Reading an antibody interface on acyl carrier protein

The surface this antibody covers is a helical stretch and its flanking loops, where aspartates and glutamates surround a few hydrophobic side chains. It belongs to acyl carrier protein from Lactobacillaceae, and the binder is an Fv, a pair of heavy and light variable domains.

The target sequence is: MADKNAIFDKVKEIVVDQSDVKAEDIKMDTNFKEELDLDSLDLFEIIDALEDEYDIEIDSDNDIATVQQLVDYVAGKVEE

The starting design is: VH: EVTLKESGPALVKPTQTLTLTCTFSGFSLSTSGIGVGWIRQPPGKALEWLANIYYRDRKLRNPSLKNRLTISKDTSKNQVVLTMTNMDPVDTATYYCARLEVFYADVWGQGTMVTVSS VL: DIQMTQSPSSLSASVGDRVTITCLASEDIRKSLAWYQQKPGKAPKLLIYAADNLQSGVPSRFSGSGSGTDYTLTISSLQPEDFATYYCQQARWLPATFGGGTKVEIK

Predicted starting complex, target first:
Amino acid sequence: MADKNAIFDKVKEIVVDQSDVKAEDIKMDTNFKEELDLDSLDLFEIIDALEDEYDIEIDSDNDIATVQQLVDYVAGKVEE
Amino acid sequence: EVTLKESGPALVKPTQTLTLTCTFSGFSLSTSGIGVGWIRQPPGKALEWLANIYYRDRKLRNPSLKNRLTISKDTSKNQVVLTMTNMDPVDTATYYCARLEVFYADVWGQGTMVTVSS
Amino acid sequence: DIQMTQSPSSLSASVGDRVTITCLASEDIRKSLAWYQQKPGKAPKLLIYAADNLQSGVPSRFSGSGSGTDYTLTISSLQPEDFATYYCQQARWLPATFGGGTKVEIK
């Protein structure tokens, strides 16, 4: 059973590590593009780090816009 | 030296499946952000992105063609394979594979012309 | 999808002329833009990445500029070998999209 809170904490860690974004500005409903001003390269690198952390494949095809969507997607892939 | 070369049939009939192989050398799909992409160009028209594949088998496909496209890799052979189903005369184009730095195509193959006609 | 509108669709110029080609994005692309050159019968060649960075091996007469939605490729002194079609491509957000192209003809 994937732990969505642990996945959220990992996402937050990766975003803070890879950008000037502060942990306090990252919430489940936060939008990567509109609220954090990240681009597809930033999101690509975040997803790469998550694939390495969880040893999964993430088919993103531009369907992921919010932190919650990414967390849910990763949780689903881990349970597969 | 980085090189890529496309191979596959020059002529395909409508409704058939196209399979194209990109054979590359001078780099490997073992580094984050480095990938291989497919781009096509109908005669006299603009470029159209098709699909990318990266290190952890992460795949990105053009949403308008997603149901028709499959992309895979064979790292032992330095090959990437694109499959496109249900070919139609409008799919007649030169098909390129290219090395990607994330989304920028910095080295291109020579291209292969694919004609779709009965 | 982010739409890329190139202008002009074609132009004719003399050797030595300063040539400018524009690319308009339907939304802010934060300089995530590339320019490619394609000569007849050949694959495209990357000229400029990230709006204003010259790719290695590309002559210094090529330059890129712009921000937000408006981007420009400039050839400071057109040479005979610059006869080609030029494409912009945005990489800000997927799907990566290309402009319609600008054909440069030498008078």

Numbering runs sequentially along each chain and follows no antibody scheme. Every structure and outcome here is a computed prediction, so experiments might tell a different story. Each step makes a mutation in the best design so far, which we call the reference.

Compared with the reference, does the heavy Y55N version bind the target better? No, predicted binding is on a par. Neither tyrosine nor asparagine makes a lasting target contact from this CDR-H2 position, which may be why the exchange matters so little. A salt bridge between heavy K66 and target D61 disappears at no evident cost. We keep the starting design.

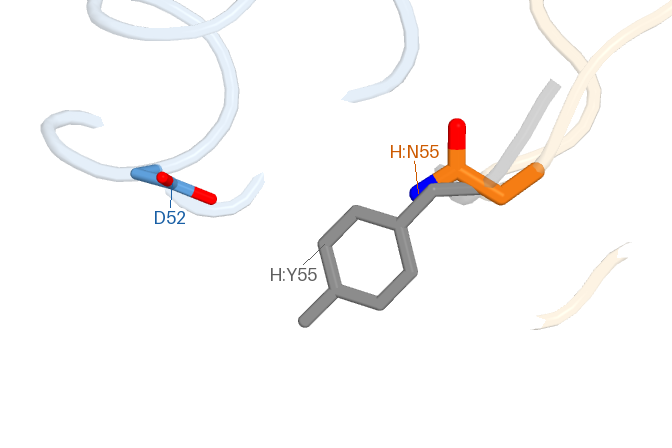
Heavy Y55N is shown near target D52, with the old side chain in gray, the new one in orange and the target's residues in blue. Throughout, dashed lines are the polar contacts of just the one model drawn; the text goes by what most predictions agree on, which may be fewer bonds.

Would light R92Y count as an affinity-maturing mutation? No, modelled affinity stays flat, and the reference stands. In CDR-L3, the arginine forms a salt bridge with target D37 and a hydrogen bond to the backbone of target L38. Tyrosine gives these up, but still rests against target D39 and keeps the backbone hydrogen bonds to target S40. The arginine's polar contacts therefore seem replaceable.

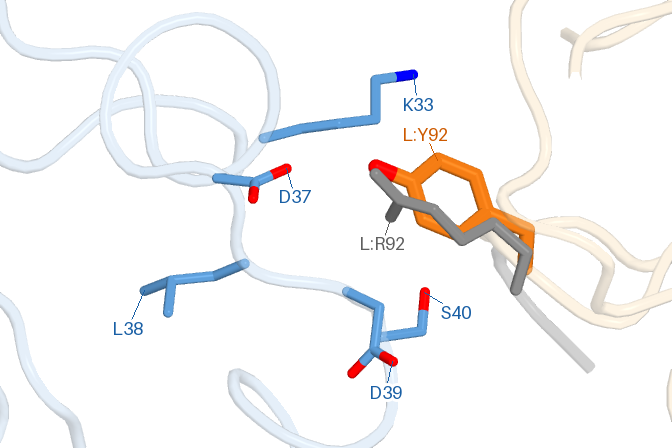
Light R92Y is shown with target K33, D37, L38, D39 and S40.

How does heavy L60R alter the interaction between binder and target? The predicted interaction is diminished, so leucine stays. This CDR-H2 leucine only grazes target S60 and D61. The arginine variant cannot be placed reliably, so its contacts offer no explanation. Still, we can see that an acidic target need not welcome every added positive charge.

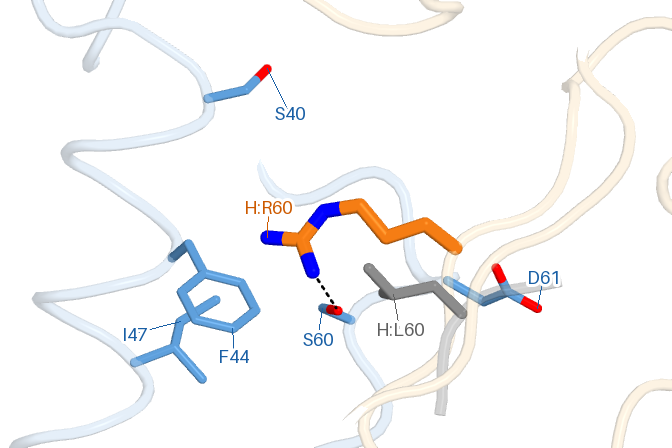
Heavy L60R is shown with target S40, F44, I47, S60 and D61.

Can you tell whether heavy V102W improves on the reference? It does not, as computed binding is about the same, and we retain valine. From CDR-H3, valine lies against target L41 and F44, whereas tryptophan touches only L41. Elsewhere, heavy R61 gains a backbone hydrogen bond to target N62 and light W93 reaches target L38, while light R92 loses a backbone hydrogen bond to target S40. These shifts may roughly cancel.

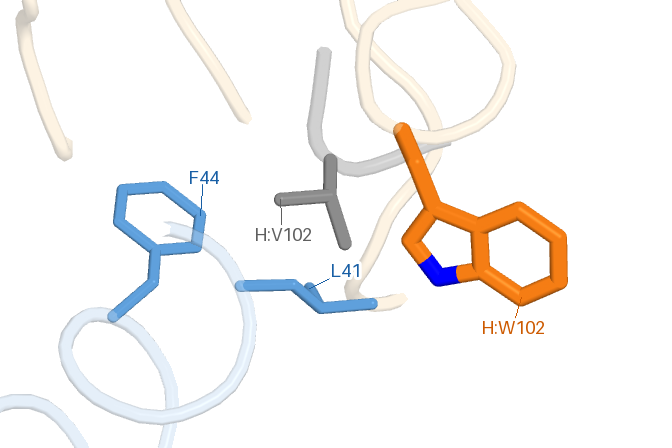
Heavy V102W is shown beside target L41 and F44.

Does heavy L60Y mature affinity? Yes, it is predicted to, and this variant becomes the reference. Where leucine merely brushes the target, tyrosine settles against target F44 and S60. Light W93 also picks up contact with target L38. A plausible reading is that the broad aromatic ring covers F44 in a way that suits it better than either the shorter leucine or the charged arginine.

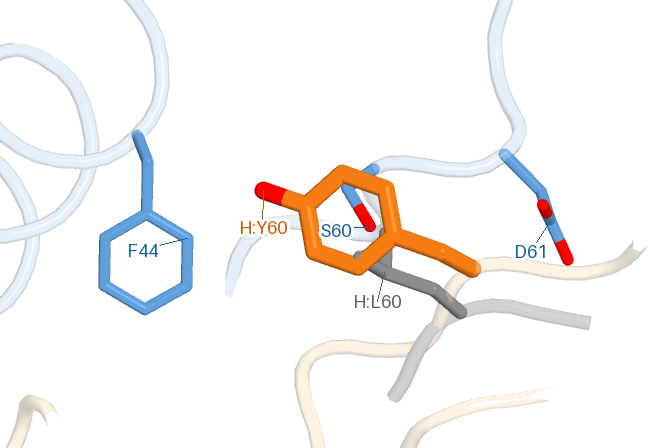
Heavy L60Y is shown with target F44, S60 and D61.

What does heavy R56N do to the interaction? It weakens it in the model, and we keep arginine. In the reference, this CDR-H2 residue lies along target E51 and forms salt bridges with target D52 and D55. The variant has no dependable modelled arrangement, so we can only infer that a short, neutral asparagine fails to serve this acidic cluster.

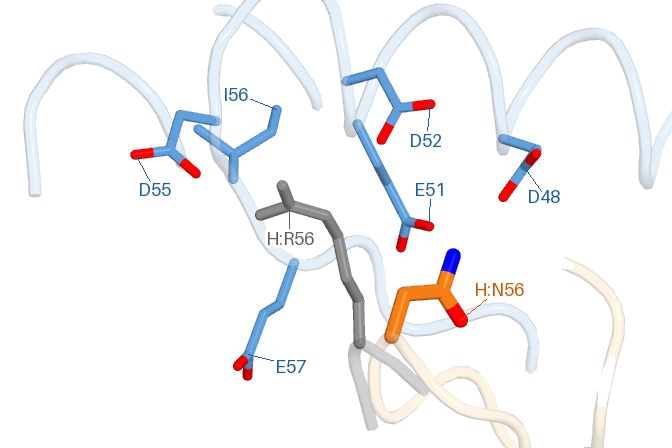
Heavy R56N, laid onto the earlier design's pose, is shown with target D48, E51, D52, D55, I56 and E57.

Set beside the reference, does heavy V102A show improved binding? No, predicted binding declines, and valine remains. Alanine touches target L41 but not F44. Since tryptophan also leaves F44 without a penalty, that loss alone is unlikely to be the reason. Here heavy F103 also lets go of target F44, heavy R58 loses its hydrogen bond to that residue's backbone, and heavy R56 parts from target D55. Despite some new contacts with target L41 and L38, too little bulk may unsettle the surrounding interface.

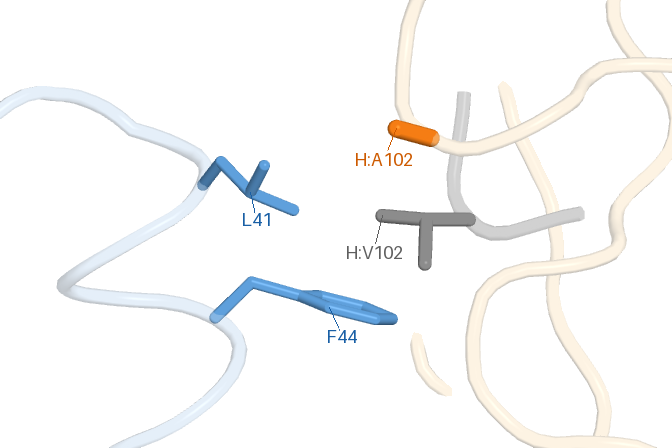
Heavy V102A is shown beside target L41 and F44.

Would you call light R92A affinity-maturing? Yes, computed affinity rises, and the mutation joins heavy L60Y in the reference. Alanine surrenders the arginine's salt bridges with target D37 and D39. However, its backbone stays bonded to target S40 and adds a further hydrogen bond there, while light L94 closes against target S40 and light R30 against target D37. Given that bulky tyrosine brings no gain, a small side chain may let the loop sit more snugly.

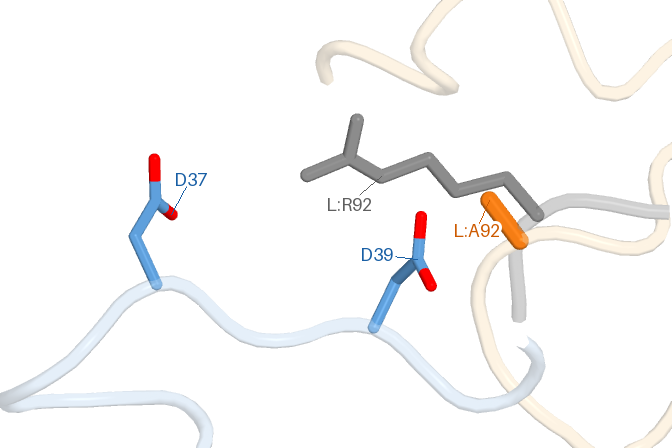
Light R92A is shown with target D37 and D39.

How does the interaction respond to heavy Y54W? It is predicted to weaken, so we hold on to tyrosine. Either ring contacts target F44 from CDR-H2, but with tryptophan present, heavy Y60 loses target F44 and heavy V102 loses target L41. The larger ring probably crowds the other side chains that share this hydrophobic patch.

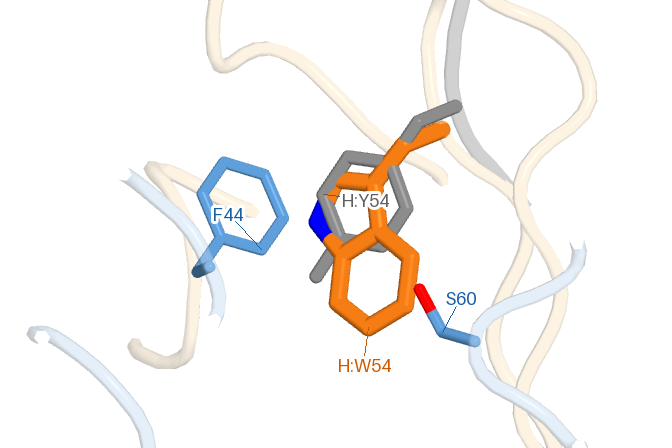
Heavy Y54W is shown with target F44 and S60.

Is binding better with heavy F103H than with the reference? No, modelled binding falls, and phenylalanine stays. This CDR-H3 phenylalanine covers target S40 and F44, whereas histidine keeps only F44. A backbone hydrogen bond to target S40 also passes from light L94 to light A91. The smaller, more polar ring seems a poorer fit for this part of the helix.

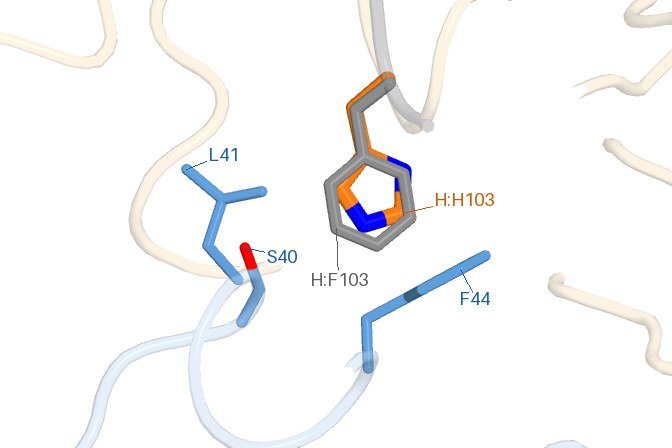
Heavy F103H is shown with target S40, L41 and F44.

Is light W93D a mutation that matures affinity? No, it erodes predicted affinity severely and is set aside. The CDR-L3 tryptophan spreads across target K33, L38 and D39. Aspartate instead makes a salt bridge with target K33 and a hydrogen bond to target S40, while light A92 and light L94 each lose some of their hold on S40. The new polar contacts apparently cannot replace the broad ring, and a negative charge may be unwelcome beside an acidic loop.

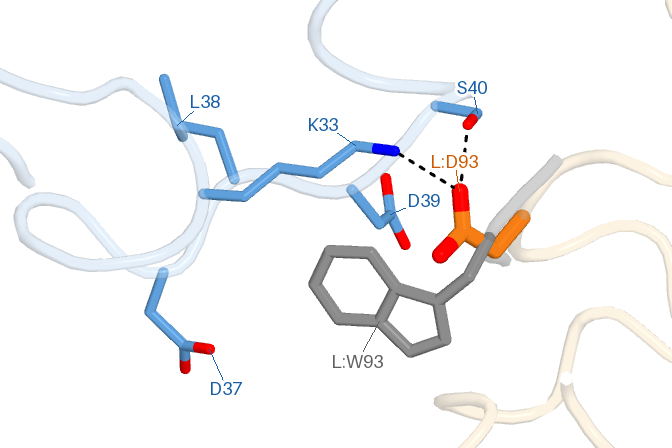
Light W93D is shown with target K33, D37, L38, D39 and S40.

In what way does heavy K59Q change the interaction? It leaves the computed interaction essentially unaltered, and the reference is unchanged. Lysine and glutamine alike only skim target D59, S60 and D61 from CDR-H2. A positive charge that lies near acidic residues without pairing with them seems to contribute little.

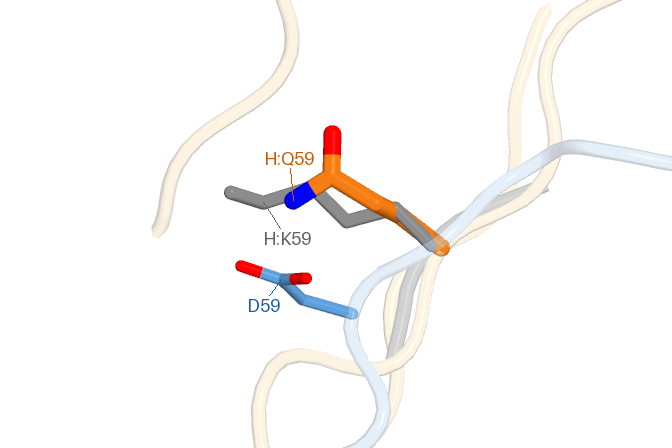
Heavy K59Q is shown near target D59.

Does the heavy R61H version bind more tightly than the reference? No, the two are predicted to be level, so arginine stays. Both residues press against target D61 from CDR-H2 and hydrogen-bond to it through their backbone. Histidine replaces the salt bridge with a side-chain hydrogen bond to the same aspartate, which appears to be an adequate exchange.

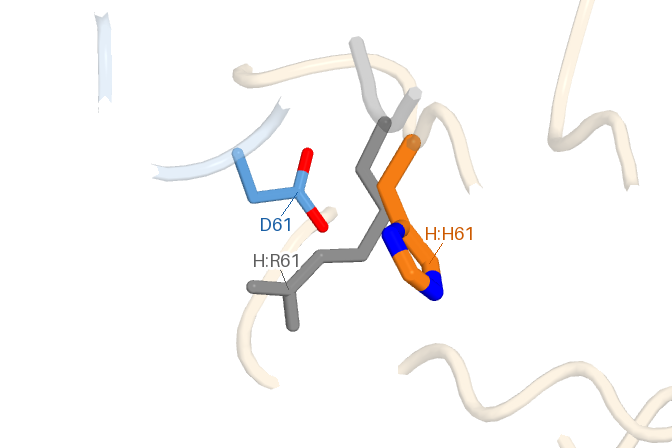
Heavy R61H is shown beside target D61.

Should we regard light R30K as affinity-maturing? No, expected affinity holds steady, and we continue with arginine. In CDR-L1, arginine forms salt bridges with target D37 and D39 and a hydrogen bond to the D37 backbone. Lysine preserves that hydrogen bond, pairs with target D37 and D42, and leans on target D39. With several carboxylates within reach, either long, positive side chain seems able to find partners.

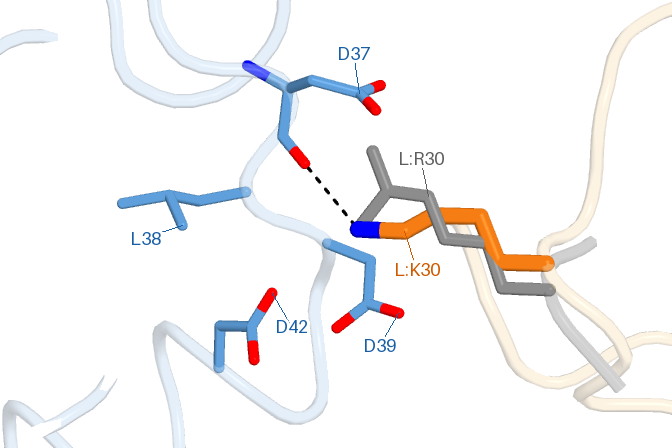
Light R30K is shown with target D37, L38, D39 and D42.

What effect does light R30S have on the interaction? The modelled interaction is diminished, and arginine is retained. Serine makes no persistent contact with the target, so the links to target D37 and D39 vanish. Taken with the lysine result, this suggests that the position needs reach and positive charge, although these variants do not separate the two.

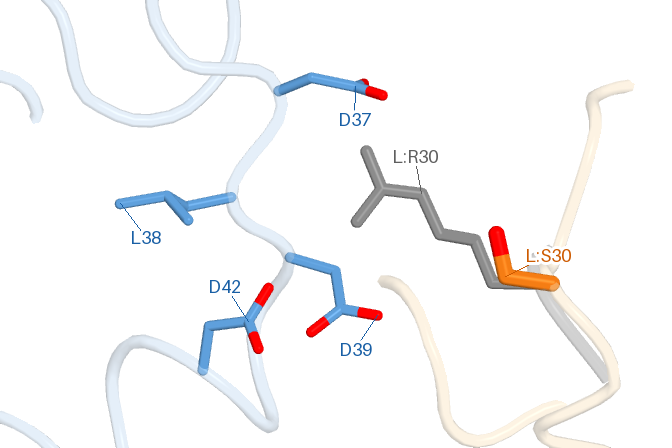
Light R30S is shown with target D37, L38, D39 and D42.

Against the reference, does heavy R58F improve binding? No, binding is predicted to decline, and we leave it behind. The CDR-H2 arginine lies against target F44 and I47, hydrogen-bonds to the F44 backbone, and forms salt bridges with target D48 and E51. Phenylalanine reproduces only the nonpolar contacts, and heavy Y60, heavy V102 and light R30 lose packing as well. Arginine probably suits this spot because it spans the border between hydrophobic and acidic surface.

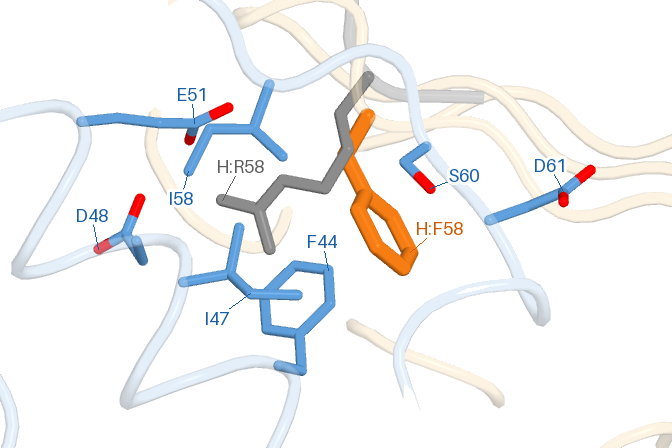
Heavy R58F is shown with target residues including F44, I47, D48 and E51.

Would heavy R58N qualify as affinity maturation? No, computed affinity drops sharply, and arginine again stays. Asparagine hydrogen-bonds to target S60, and its neighbours heavy D57 and heavy K59 gain contacts along the same target loop. But the packing against target F44 and I47 is now gone along with the salt bridges. Losing both roles may explain why asparagine costs more than phenylalanine.

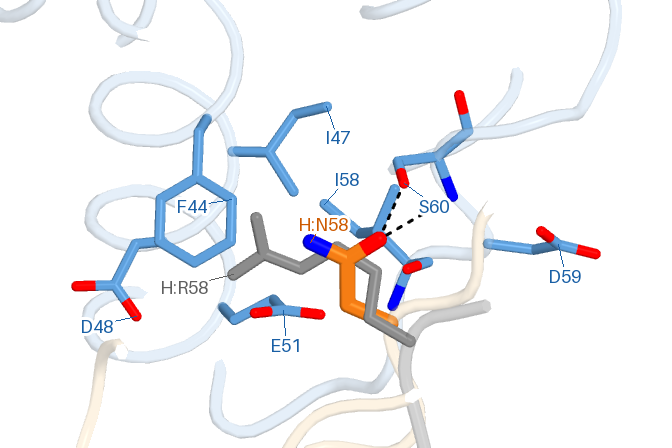
Heavy R58N is shown with target residues including F44, I47, D48, E51 and S60.

How does heavy Y55R affect the interaction? The predicted interaction is enhanced, and this variant becomes the reference. Tyrosine has no stable contact here, while arginine forms salt bridges with target D48 and D52. Recall that asparagine at this position makes no appreciable difference. The gain therefore likely comes from a long, positive side chain reaching those aspartates, more than from removing the ring.

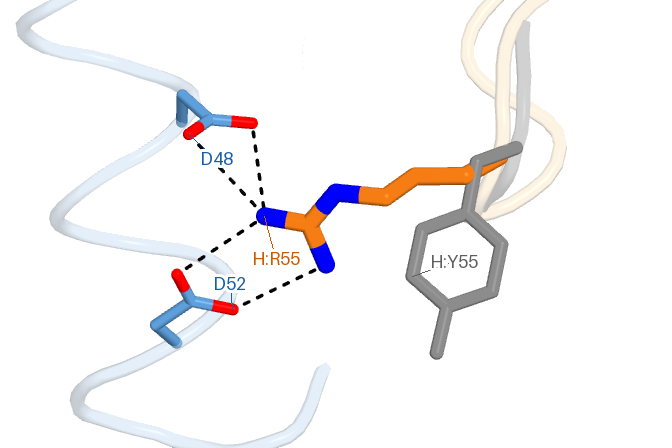
Heavy Y55R is shown with target D48 and D52.

The best design of the series carries heavy L60Y, light R92A and heavy Y55R. It ranks far above the start in predicted binding, and its interface is modelled with moderate confidence.

Its sequence is: VH: EVTLKESGPALVKPTQTLTLTCTFSGFSLSTSGIGVGWIRQPPGKALEWLANIYRRDRKYRNPSLKNRLTISKDTSKNQVVLTMTNMDPVDTATYYCARLEVFYADVWGQGTMVTVSS VL: DIQMTQSPSSLSASVGDRVTITCLASEDIRKSLAWYQQKPGKAPKLLIYAADNLQSGVPSRFSGSGSGTDYTLTISSLQPEDFATYYCQQAAWLPATFGGGTKVEIK

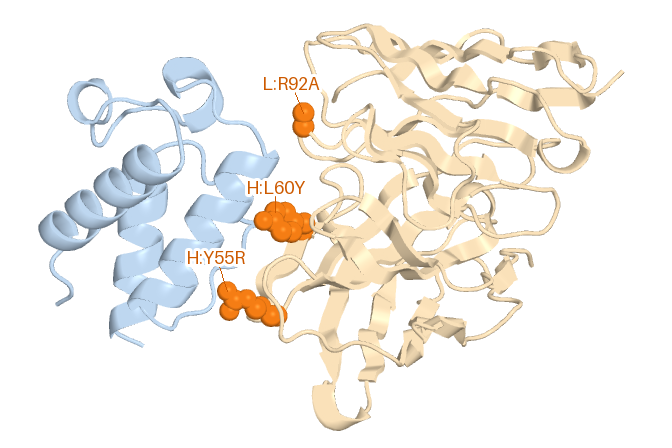
The whole final complex is shown with the target in pale blue, the binder in pale orange and the side chains that differ from the start as orange spheres.

So what does this target want from a binder? Around target L41 and F44, the predictions favor a well-fitted nonpolar cover: tyrosines at heavy 54 and 60, phenylalanine at heavy 103, and valine at heavy 102, where tryptophan is also tolerated. Near target S40, they favor a small residue at light 92, backbone hydrogen bonds from CDR-L3, and the broad ring of light W93 over the adjoining loop.

On the acidic rim, they favor long, positive side chains that actually reach carboxylates: arginines at heavy 55, 56 and 58 for target D48, E51, D52 and D55, and arginine or lysine at light 30 for the aspartates around target D39. Heavy R58 and light W93 deserve the most care, since the largest predicted losses come from replacing them, whereas heavy 59 accepts glutamine and heavy 61 accepts histidine.

The predictions argue against neutralizing heavy 56, heavy 58 or light 30, putting an acid at light 93, enlarging heavy 54 to tryptophan, shrinking heavy 102 to alanine, or making heavy 103 a histidine. They also disfavor arginine at heavy 60, so even on this acidic target, the expected value of a positive charge depends on where it sits.